Designing a minibinder against a bacterial DUF488 family protein

The target, a DUF488 family protein, has this sequence: MPKAQSRVRVKRVYDDPERDDGFRVLVDRLWPRGLSRERAAVDLWLKEVAPSTELRRWYHAHLERWDEFRKRYESELERGGALGELLAVVREHSKDGGVTLVFGSRDVEHNHALVLRDALSGGGAKRQGG

The starting binder has this sequence: MEKPLSEDLQEYYEHFKKSYPEQAALIRERFDKGEITEKKAMQIMEGMHMKGLSPEEFEKYLEKIVNQ

Predicted complex (target, then binder):
């Protein structure tokens, strides 16, 4: 009975927690500096879903290459099991106000949490028809 | 004295140490003595962040993981 409005939001972990955030999942590999768990209000830290260290370092040196980062990260998610674990969490909390992915990056337009949100919402298909 | 850390664990550990220097020292000592694996070291650091442990609670938690 898929009745609950399962909504996946993204939010900087440094922004104030809000009740409407629901279940808050930290998707960074490293803990956000300067925040206690209480202040960050992190319910689950799923660092396994974050981009590999190699990909993160590559992107840090090639910030203009967002489309390539997205493709490579989607490939990492397909090869690993962590996206499946995150999907299970989203399903589990669909009746409890949904899920917010929290991330540390200052770039709110180009970050891995957006790729995760899209993968969770759209079934992961980036290209249809080849 | 210190055993080499994988690149991933090194980054994680140095980041953790800035927040919890005393706990980091305890974890490093057990790792250097071979009493915990890298996986267990990461588990302990994750647990400290997620559980918000007092120093006494942390030592009990550390001992628990060491003995698994």
């Amino acid at each position: 009975m898929p009745k609950a409005q399962s909504r996946v939001r993204v939010k900087r972990v440094y922004d104030d927690p809000e009740r409407d955030d629901g279940f808050r999942v930290l998707v960074d590999r490293l803990w956000p500096r300067g925040l206690s768990r209480e202040r960050a209000a992190v319910d689950l830290w799923l660092k396994e879903v974050a981009p590999s260290t190699e990909l993160r370092r590559w992107y840090h040196a090639h910030l203009e290459r967002w489309d390539e980062f997205r493709k490579r990260y989607e490939s990492e998610l397909e090869r690993g099991g962590a996206l499946g674990e995150l999907l299970a969490v989203v399903r589990e909390h669909s009746k409890d106000g949904g899920v917010t992915l929290v991330f540390g990056s200052r770039d709110v337009e180009h970050n891995h949490a957006l790729v995760l949100r899209d993968a969770l919402s759209g079934g992961g298909a980036k290209r249809q028809g080849g | 004295m210190e055993k080499p850390l994988s690149e991933d664990l090194q980054e994680y550990y140095e980041h953790f140490k800035k927040s919890y220097p005393e706990q980091a020292a305890l974890i490093r000592e057990r790792f250097d003595k071979g009493e915990i694996t890298e996986k267990k070291a990461m588990q302990i650091m994750e647990g400290m962040h997620m559980k918000g442990l007092s120093p006494e609670e942390f030592e009990k938690y550390l001992e628990k993981i060491v003995n698994q």

Every structure and binding outcome here is computed, and none is measured.

The first candidate changes M to Q at binder position 50, where methionine lies against target W31, V42, L44 and W45, and its backbone hydrogen-bonds to R37. Frankly, is this bad news for binding? Yes, predicted binding suffers. No reliable bound arrangement emerges, but glutamine is plausibly too polar for this greasy patch. The starting design remains the parent, the best design so far, on which each candidate is built.

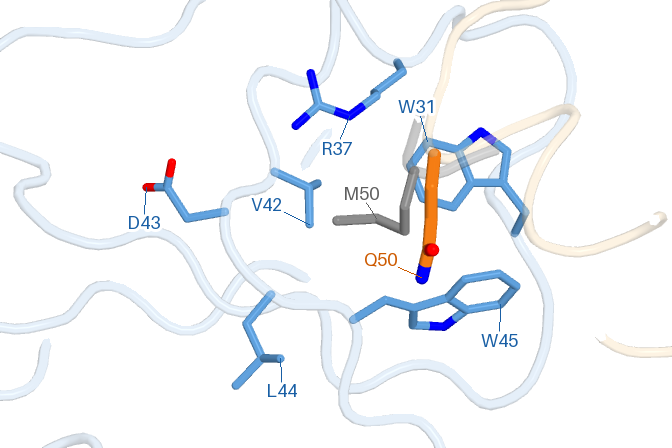
M to Q at position 50 near target W31, V42, L44 and W45, with the old side chain gray, the new one orange and target residues blue. Here and below, any dashes link polar atoms that lie close in one sampled model; the text counts only contacts that most of the models share.

Next come D to A at position 8, E to D at 46 and H to N at 49. Binder D8 pairs with target R29 and hydrogen-bonds to T53, E46 meets target W45 and K47, and H49 rests on target W31 and W45. Would you expect a tighter or looser grip than the parent's? Far looser, by prediction, with no dependable pose. Shortening these side chains may put their partners out of reach, though the blame cannot be divided.

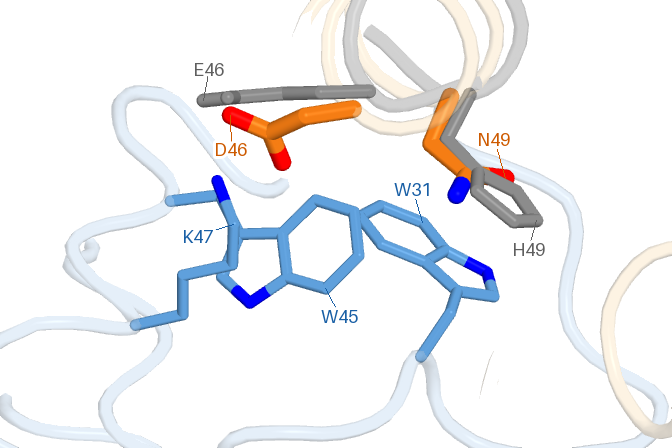
H to N at 49 and E to D at 46, overlaid on the parent's pose beside target W31, W45 and K47.

Binder E11, on the first helix, touches target L30 and forms a salt bridge with R56. Does E to D at position 11 weaken binding? Yes, it is predicted to, and the binder's placement becomes uncertain. Aspartate keeps the charge but is one carbon shorter, so reach may matter in this particular parent.

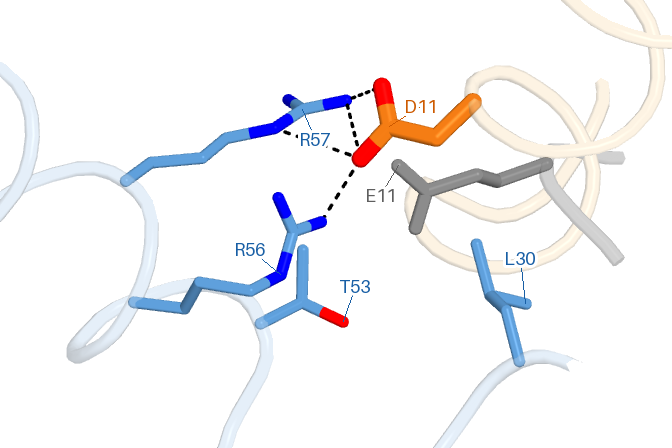
E to D at 11, with target L30, T53, R56 and R57.

Now take E to L at position 11, Y to M at 12 and H to M at 15. All the original residues touch target L30. E11 also pairs with target R56, Y12 meets target W45 and K47, and H15 contacts target R33 and the W31 backbone. Does binding go up, go down or stay flat? Sharply down, in the prediction. No trustworthy pose results; losing the polar groups could be responsible, but no single substitution is isolated.

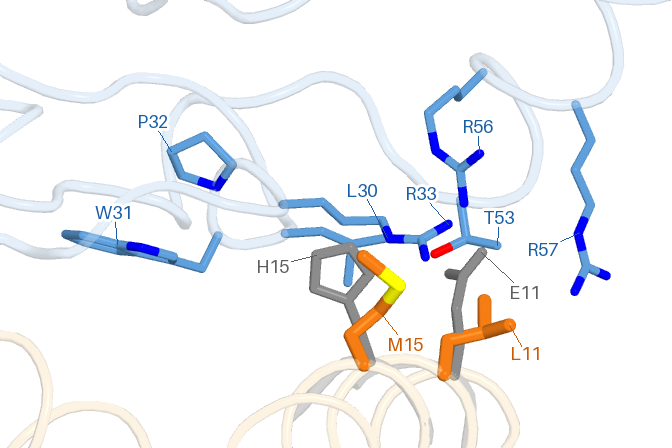
H to M at 15 and E to L at 11, overlaid on the parent's pose near target L30, W31, R33 and R56.

Another candidate combines E to P at position 7, E to Q at 46 and M to P at 50. Binder E7 and E46 pair with target R57 and K47 respectively, while M50 covers the patch around target W31. Can this candidate out-bind the parent? No, it is predicted to fall far short, and it finds no convincing placement. Removing the charges and putting prolines into helices are both plausible causes.

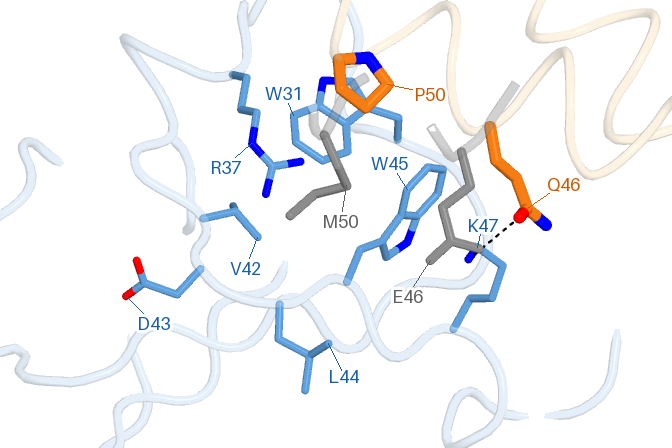
M to P at 50 and E to Q at 46, with target W31, R37, W45 and K47.

Binder S19, in the first helix, makes no lasting contact with the target. Honestly, is S to D at position 19 bad news? No, good news: predicted binding rises. D19 lies against target R33 and forms a salt bridge with it, and binder M50 gains packing against target R37. The added negative charge probably helps by giving R33 a partner where the binder's nearby K18 offers a like charge. This candidate becomes the parent.

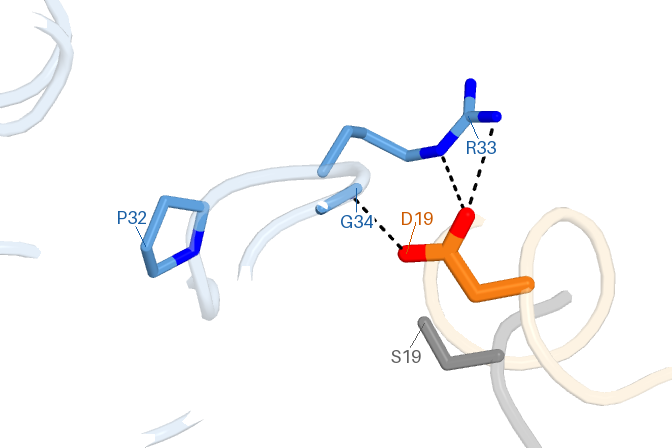
S to D at 19, with target P32, R33 and G34.

Consider H to M at position 49, in the third helix, where histidine rests on target W31 and W45. Would you kindly say whether this binds more tightly or more loosely? Much more tightly, as modelled. M49 keeps target W31 and trades W45 for R33. Binder E7 gains contact with target T53, and M50 makes a backbone-to-backbone hydrogen bond with target R37, although E46 loses its packing against target K47. Flexible, nonpolar methionine may let the whole binder seat better. It is carried forward alongside D19.

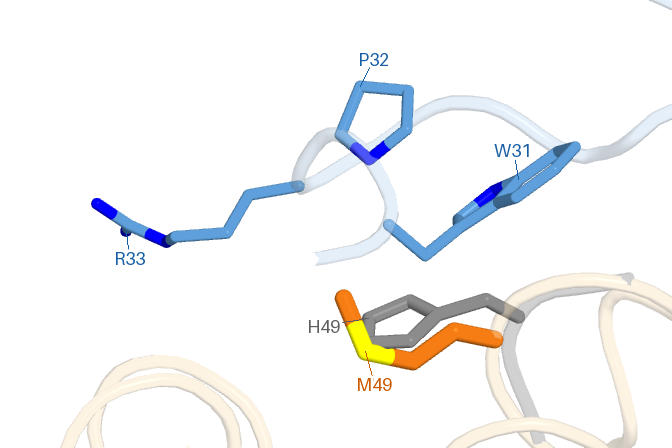
H to M at 49, with the old binder overlaid on the new pose beside target W31, P32 and R33.

In this parent, binder E11 touches target L30, hydrogen-bonds to T53 and pairs with R56. Does E to D at position 11 weaken binding here? No, predicted binding looks unaffected. D11 gives up target L30 and the hydrogen bond, but still touches T53 and bridges to R57 as well as R56. The substitution that hurt earlier is now tolerated, perhaps because the binder sits differently. The parent keeps E11.

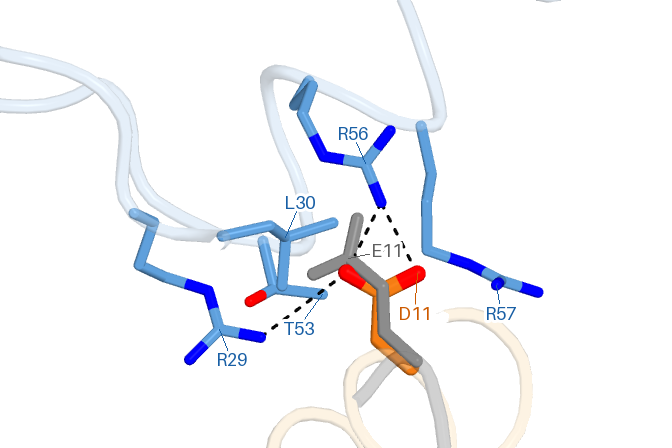
E to D at 11, with target R29, L30, T53, R56 and R57.

Suppose we change E to M at position 11, E to L at 46 and G to N at 52. The glutamates form salt bridges with target R56 and K47 respectively, and the loop glycine only grazes target S36. Up, down or flat? Computed binding goes far down, leaving no pose to trust. Lost charge pairing is a reasonable suspect, though the loop substitution could also contribute.

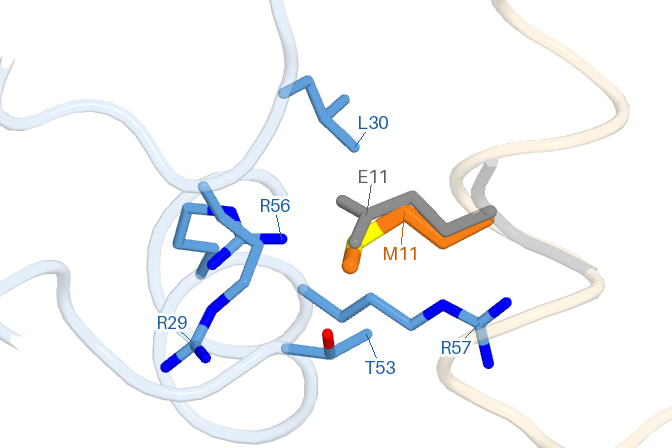
E to M at 11, overlaid on the parent's pose near target L30, T53, R56 and R57.

Binder D8 hydrogen-bonds to target T53. Can a candidate with E in its place, D to E at position 8, out-bind the parent? No, the prediction is a tie. The longer acid exchanges that hydrogen bond for a salt bridge with target R29, apparently an even trade, and D8 stays.

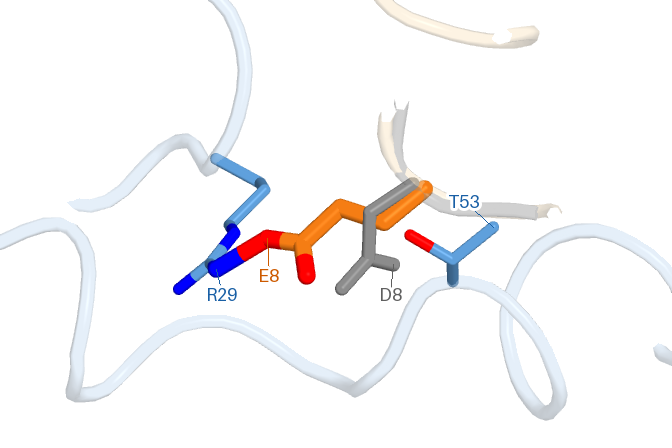
D to E at 8, with target R29 and T53.

Binder H15 sits against target L30 and R33 and hydrogen-bonds to the backbone of W31. Plainly put, is H to V at position 15 bad news? Yes, predicted binding suffers badly. Valine retains only target R33, and a new salt bridge from binder D8 to target R29 does not compensate. Histidine seems to supply both the reach and the polar ring that this target loop favors, and valine has neither.

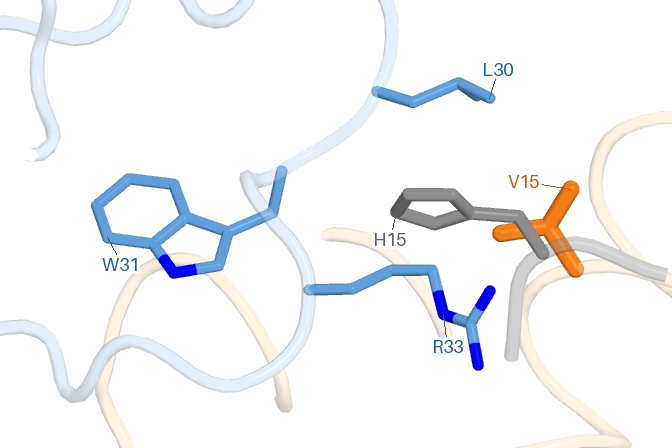
H to V at 15, with target L30, W31 and R33.

Now comes E to Y at position 11, replacing the glutamate that engages target L30, T53 and R56. Would you care to choose between tighter and looser? Looser, according to the prediction. Tyrosine spreads across target L30, T53, R56 and R57, but the salt bridge and hydrogen bond are gone. Beside these arginines, broader contact appears to be worth less than a negative charge.

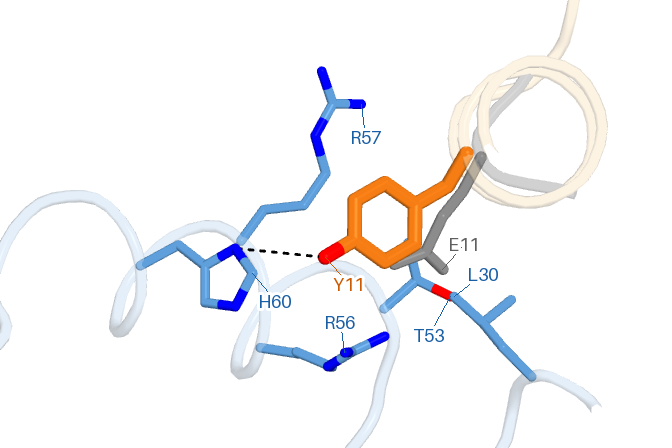
E to Y at 11, with target L30, T53, R56, R57 and H60.

Binder E7 lies against target T53 and R57 and forms a salt bridge with the latter. Does E to N at position 7 weaken binding? No, modelled binding is about the same. Asparagine hydrogen-bonds to target E54 instead, which suggests that the charge at position 7 is replaceable. The parent is unchanged.

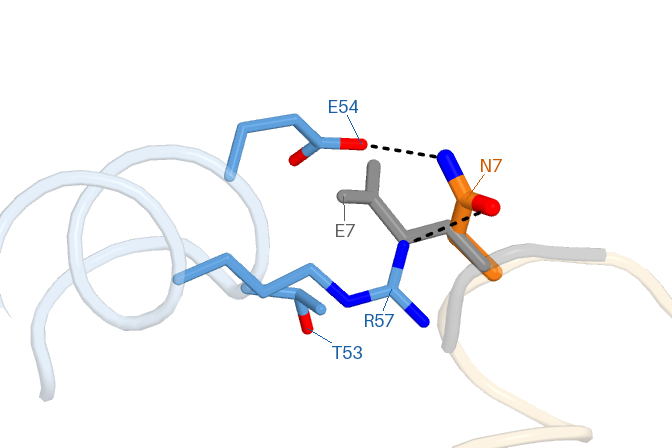
E to N at 7, with target T53, E54 and R57.

Take E to D at position 7, E to P at 11 and M to I at 49 together. The glutamates pair with target R57 and R56 respectively, and the methionine touches target W31 and R33. Is your call up, down or flat? Down, by a wide predicted margin, with the bound arrangement unresolved. Proline may disrupt the first helix, and branched isoleucine may fit poorly, but their effects cannot be separated.

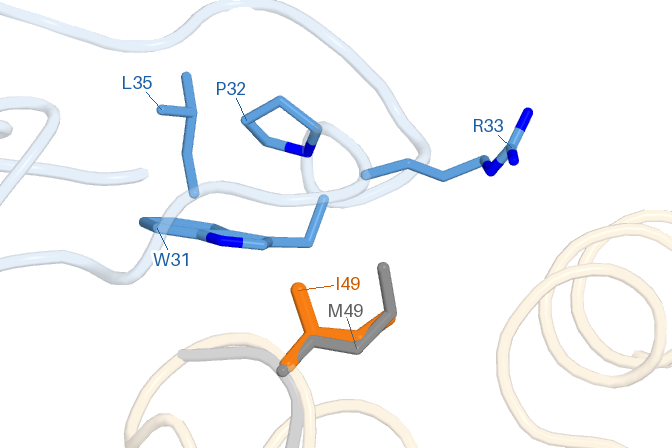
M to I at 49, overlaid on the parent's pose beside target W31, P32, R33 and L35.

Binder M50 nestles against target W31 and W45, and its backbone bonds to that of R37. Can M to Y at position 50 beat the parent? No, its predicted binding falls short. Tyrosine keeps target W31 and the backbone bond, and adds packing and hydrogen bonding with R37, but loses W45. Together with the glutamine result, this suggests that a flexible, nonpolar side chain suits these tryptophans.

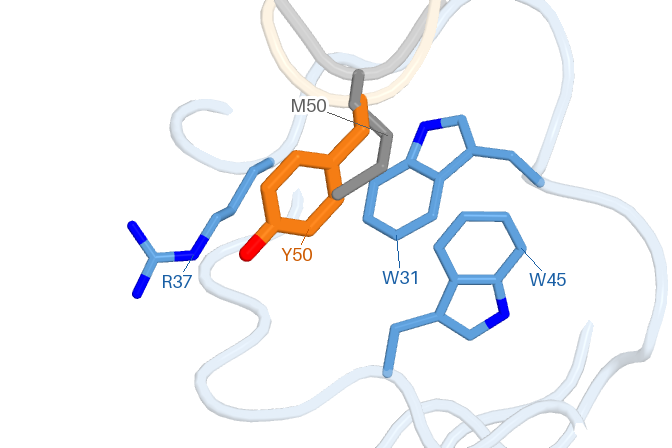
M to Y at 50, with target W31, R37 and W45.

The next candidate changes E to L at position 7, E to D at 11 and Y to V at 12. Binder E7 meets target T53 and R57, E11 meets target L30, T53 and R56, and Y12 rests on target L30 and W45. Candidly, is this bad news? No, good news: predicted binding improves. L7 lies along target T53, E54 and R57, while D11 touches target L30 and T53 and bridges to R56 and R57. V12 only brushes target L30, and binder M49 loses target R33. Aspartate may take over the pairing with R57 while leucine supplies packing. Still, D11 alone was neutral in this parent, and no one substitution can claim the gain. All three enter the new parent.

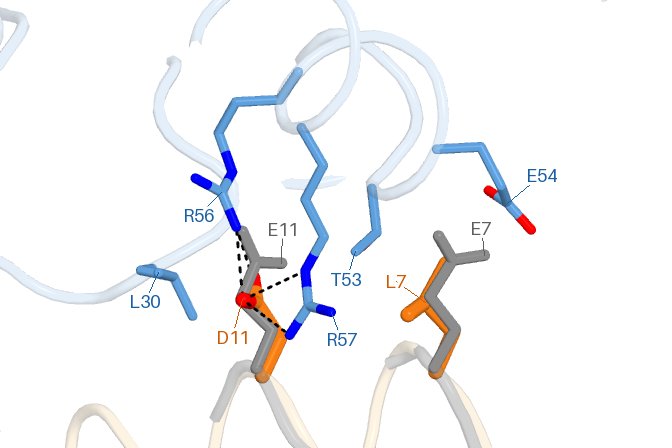
E to D at 11 and E to L at 7, with target L30, T53, E54, R56 and R57.

What about L to K at position 26, T to D at 37 and K to E at 64? These binder residues sit in the second helix, a loop and the fourth helix, and none keeps contact with the target. Would you say tighter or looser? Neither; the candidate is predicted to bind about as well. The new side chains also stay clear of the target, which probably explains the tie, and they are not kept.

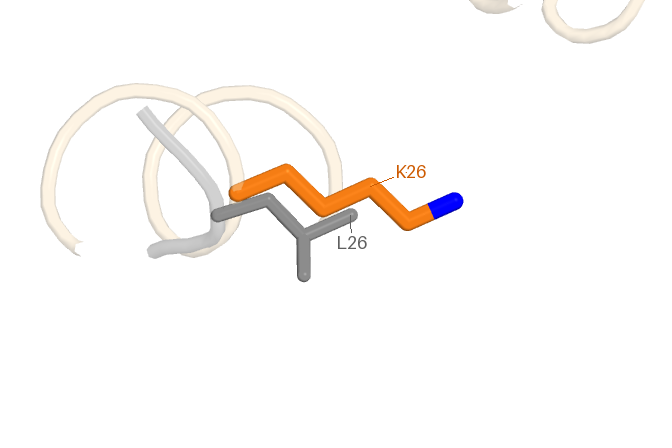
L to K at 26, with no target residue near enough to draw.

Binder K64 lies away from the interface. Does K to E at position 64, on its own, weaken binding? No, computed binding looks unchanged. Glutamate finds no steady partner on the target either, so the charge reversal seems too remote to matter, and the parent stands.

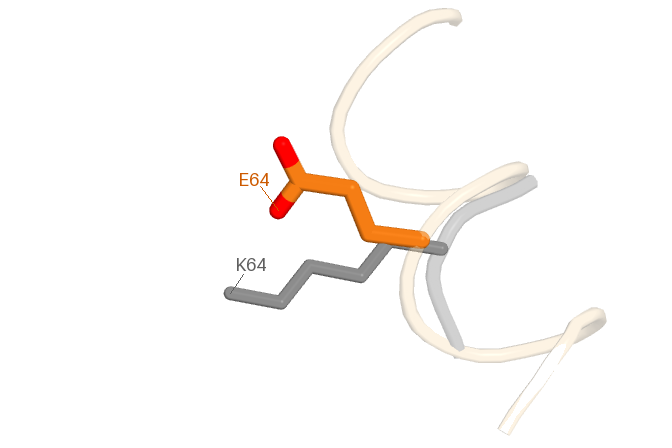
K to E at 64, with no target residue near enough to draw.

The best design overall therefore carries L7, D11, V12, D19 and M49. It is predicted to bind far better than the starting design, and its interface is modelled with confidence.

Its sequence is: MEKPLSLDLQDVYEHFKKDYPEQAALIRERFDKGEITEKKAMQIMEGMMMKGLSPEEFEKYLEKIVNQ

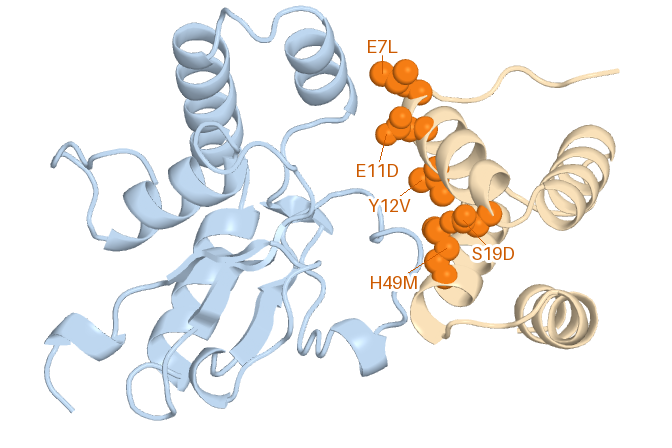
The whole final complex, with the target pale blue, the binder pale orange and side chains that differ from the start as orange spheres.

So what does this target want from a binder? Along the binder's first helix, the predictions favor acids facing the target's arginines: one at position 11 for R56 and R57, and an aspartate at 19 for R33. Whether the shorter acid serves at 11 depends on the rest of the interface. Between them they favor histidine at 15, which lies against target L30 and R33 and bonds to the W31 backbone. Position 8 accepts either acid, and position 7 needs no charge. Leucine at 7 and valine at 12 are supported only together with D11.

Along the third helix, the predictions favor flexible, nonpolar methionines at 49 and 50 against target W31, with M50 also reaching target W45 and bonding to the R37 backbone. Binder E46 touches target W45 and pairs with K47, and is sensible to keep, although it is never changed alone. The predictions argue against valine at 15, tyrosine at 11, and glutamine or tyrosine at 50. They also disfavor combinations that put proline in the contact helices or remove the acid at 11, and they show no gain from the charge changes tried away from the interface.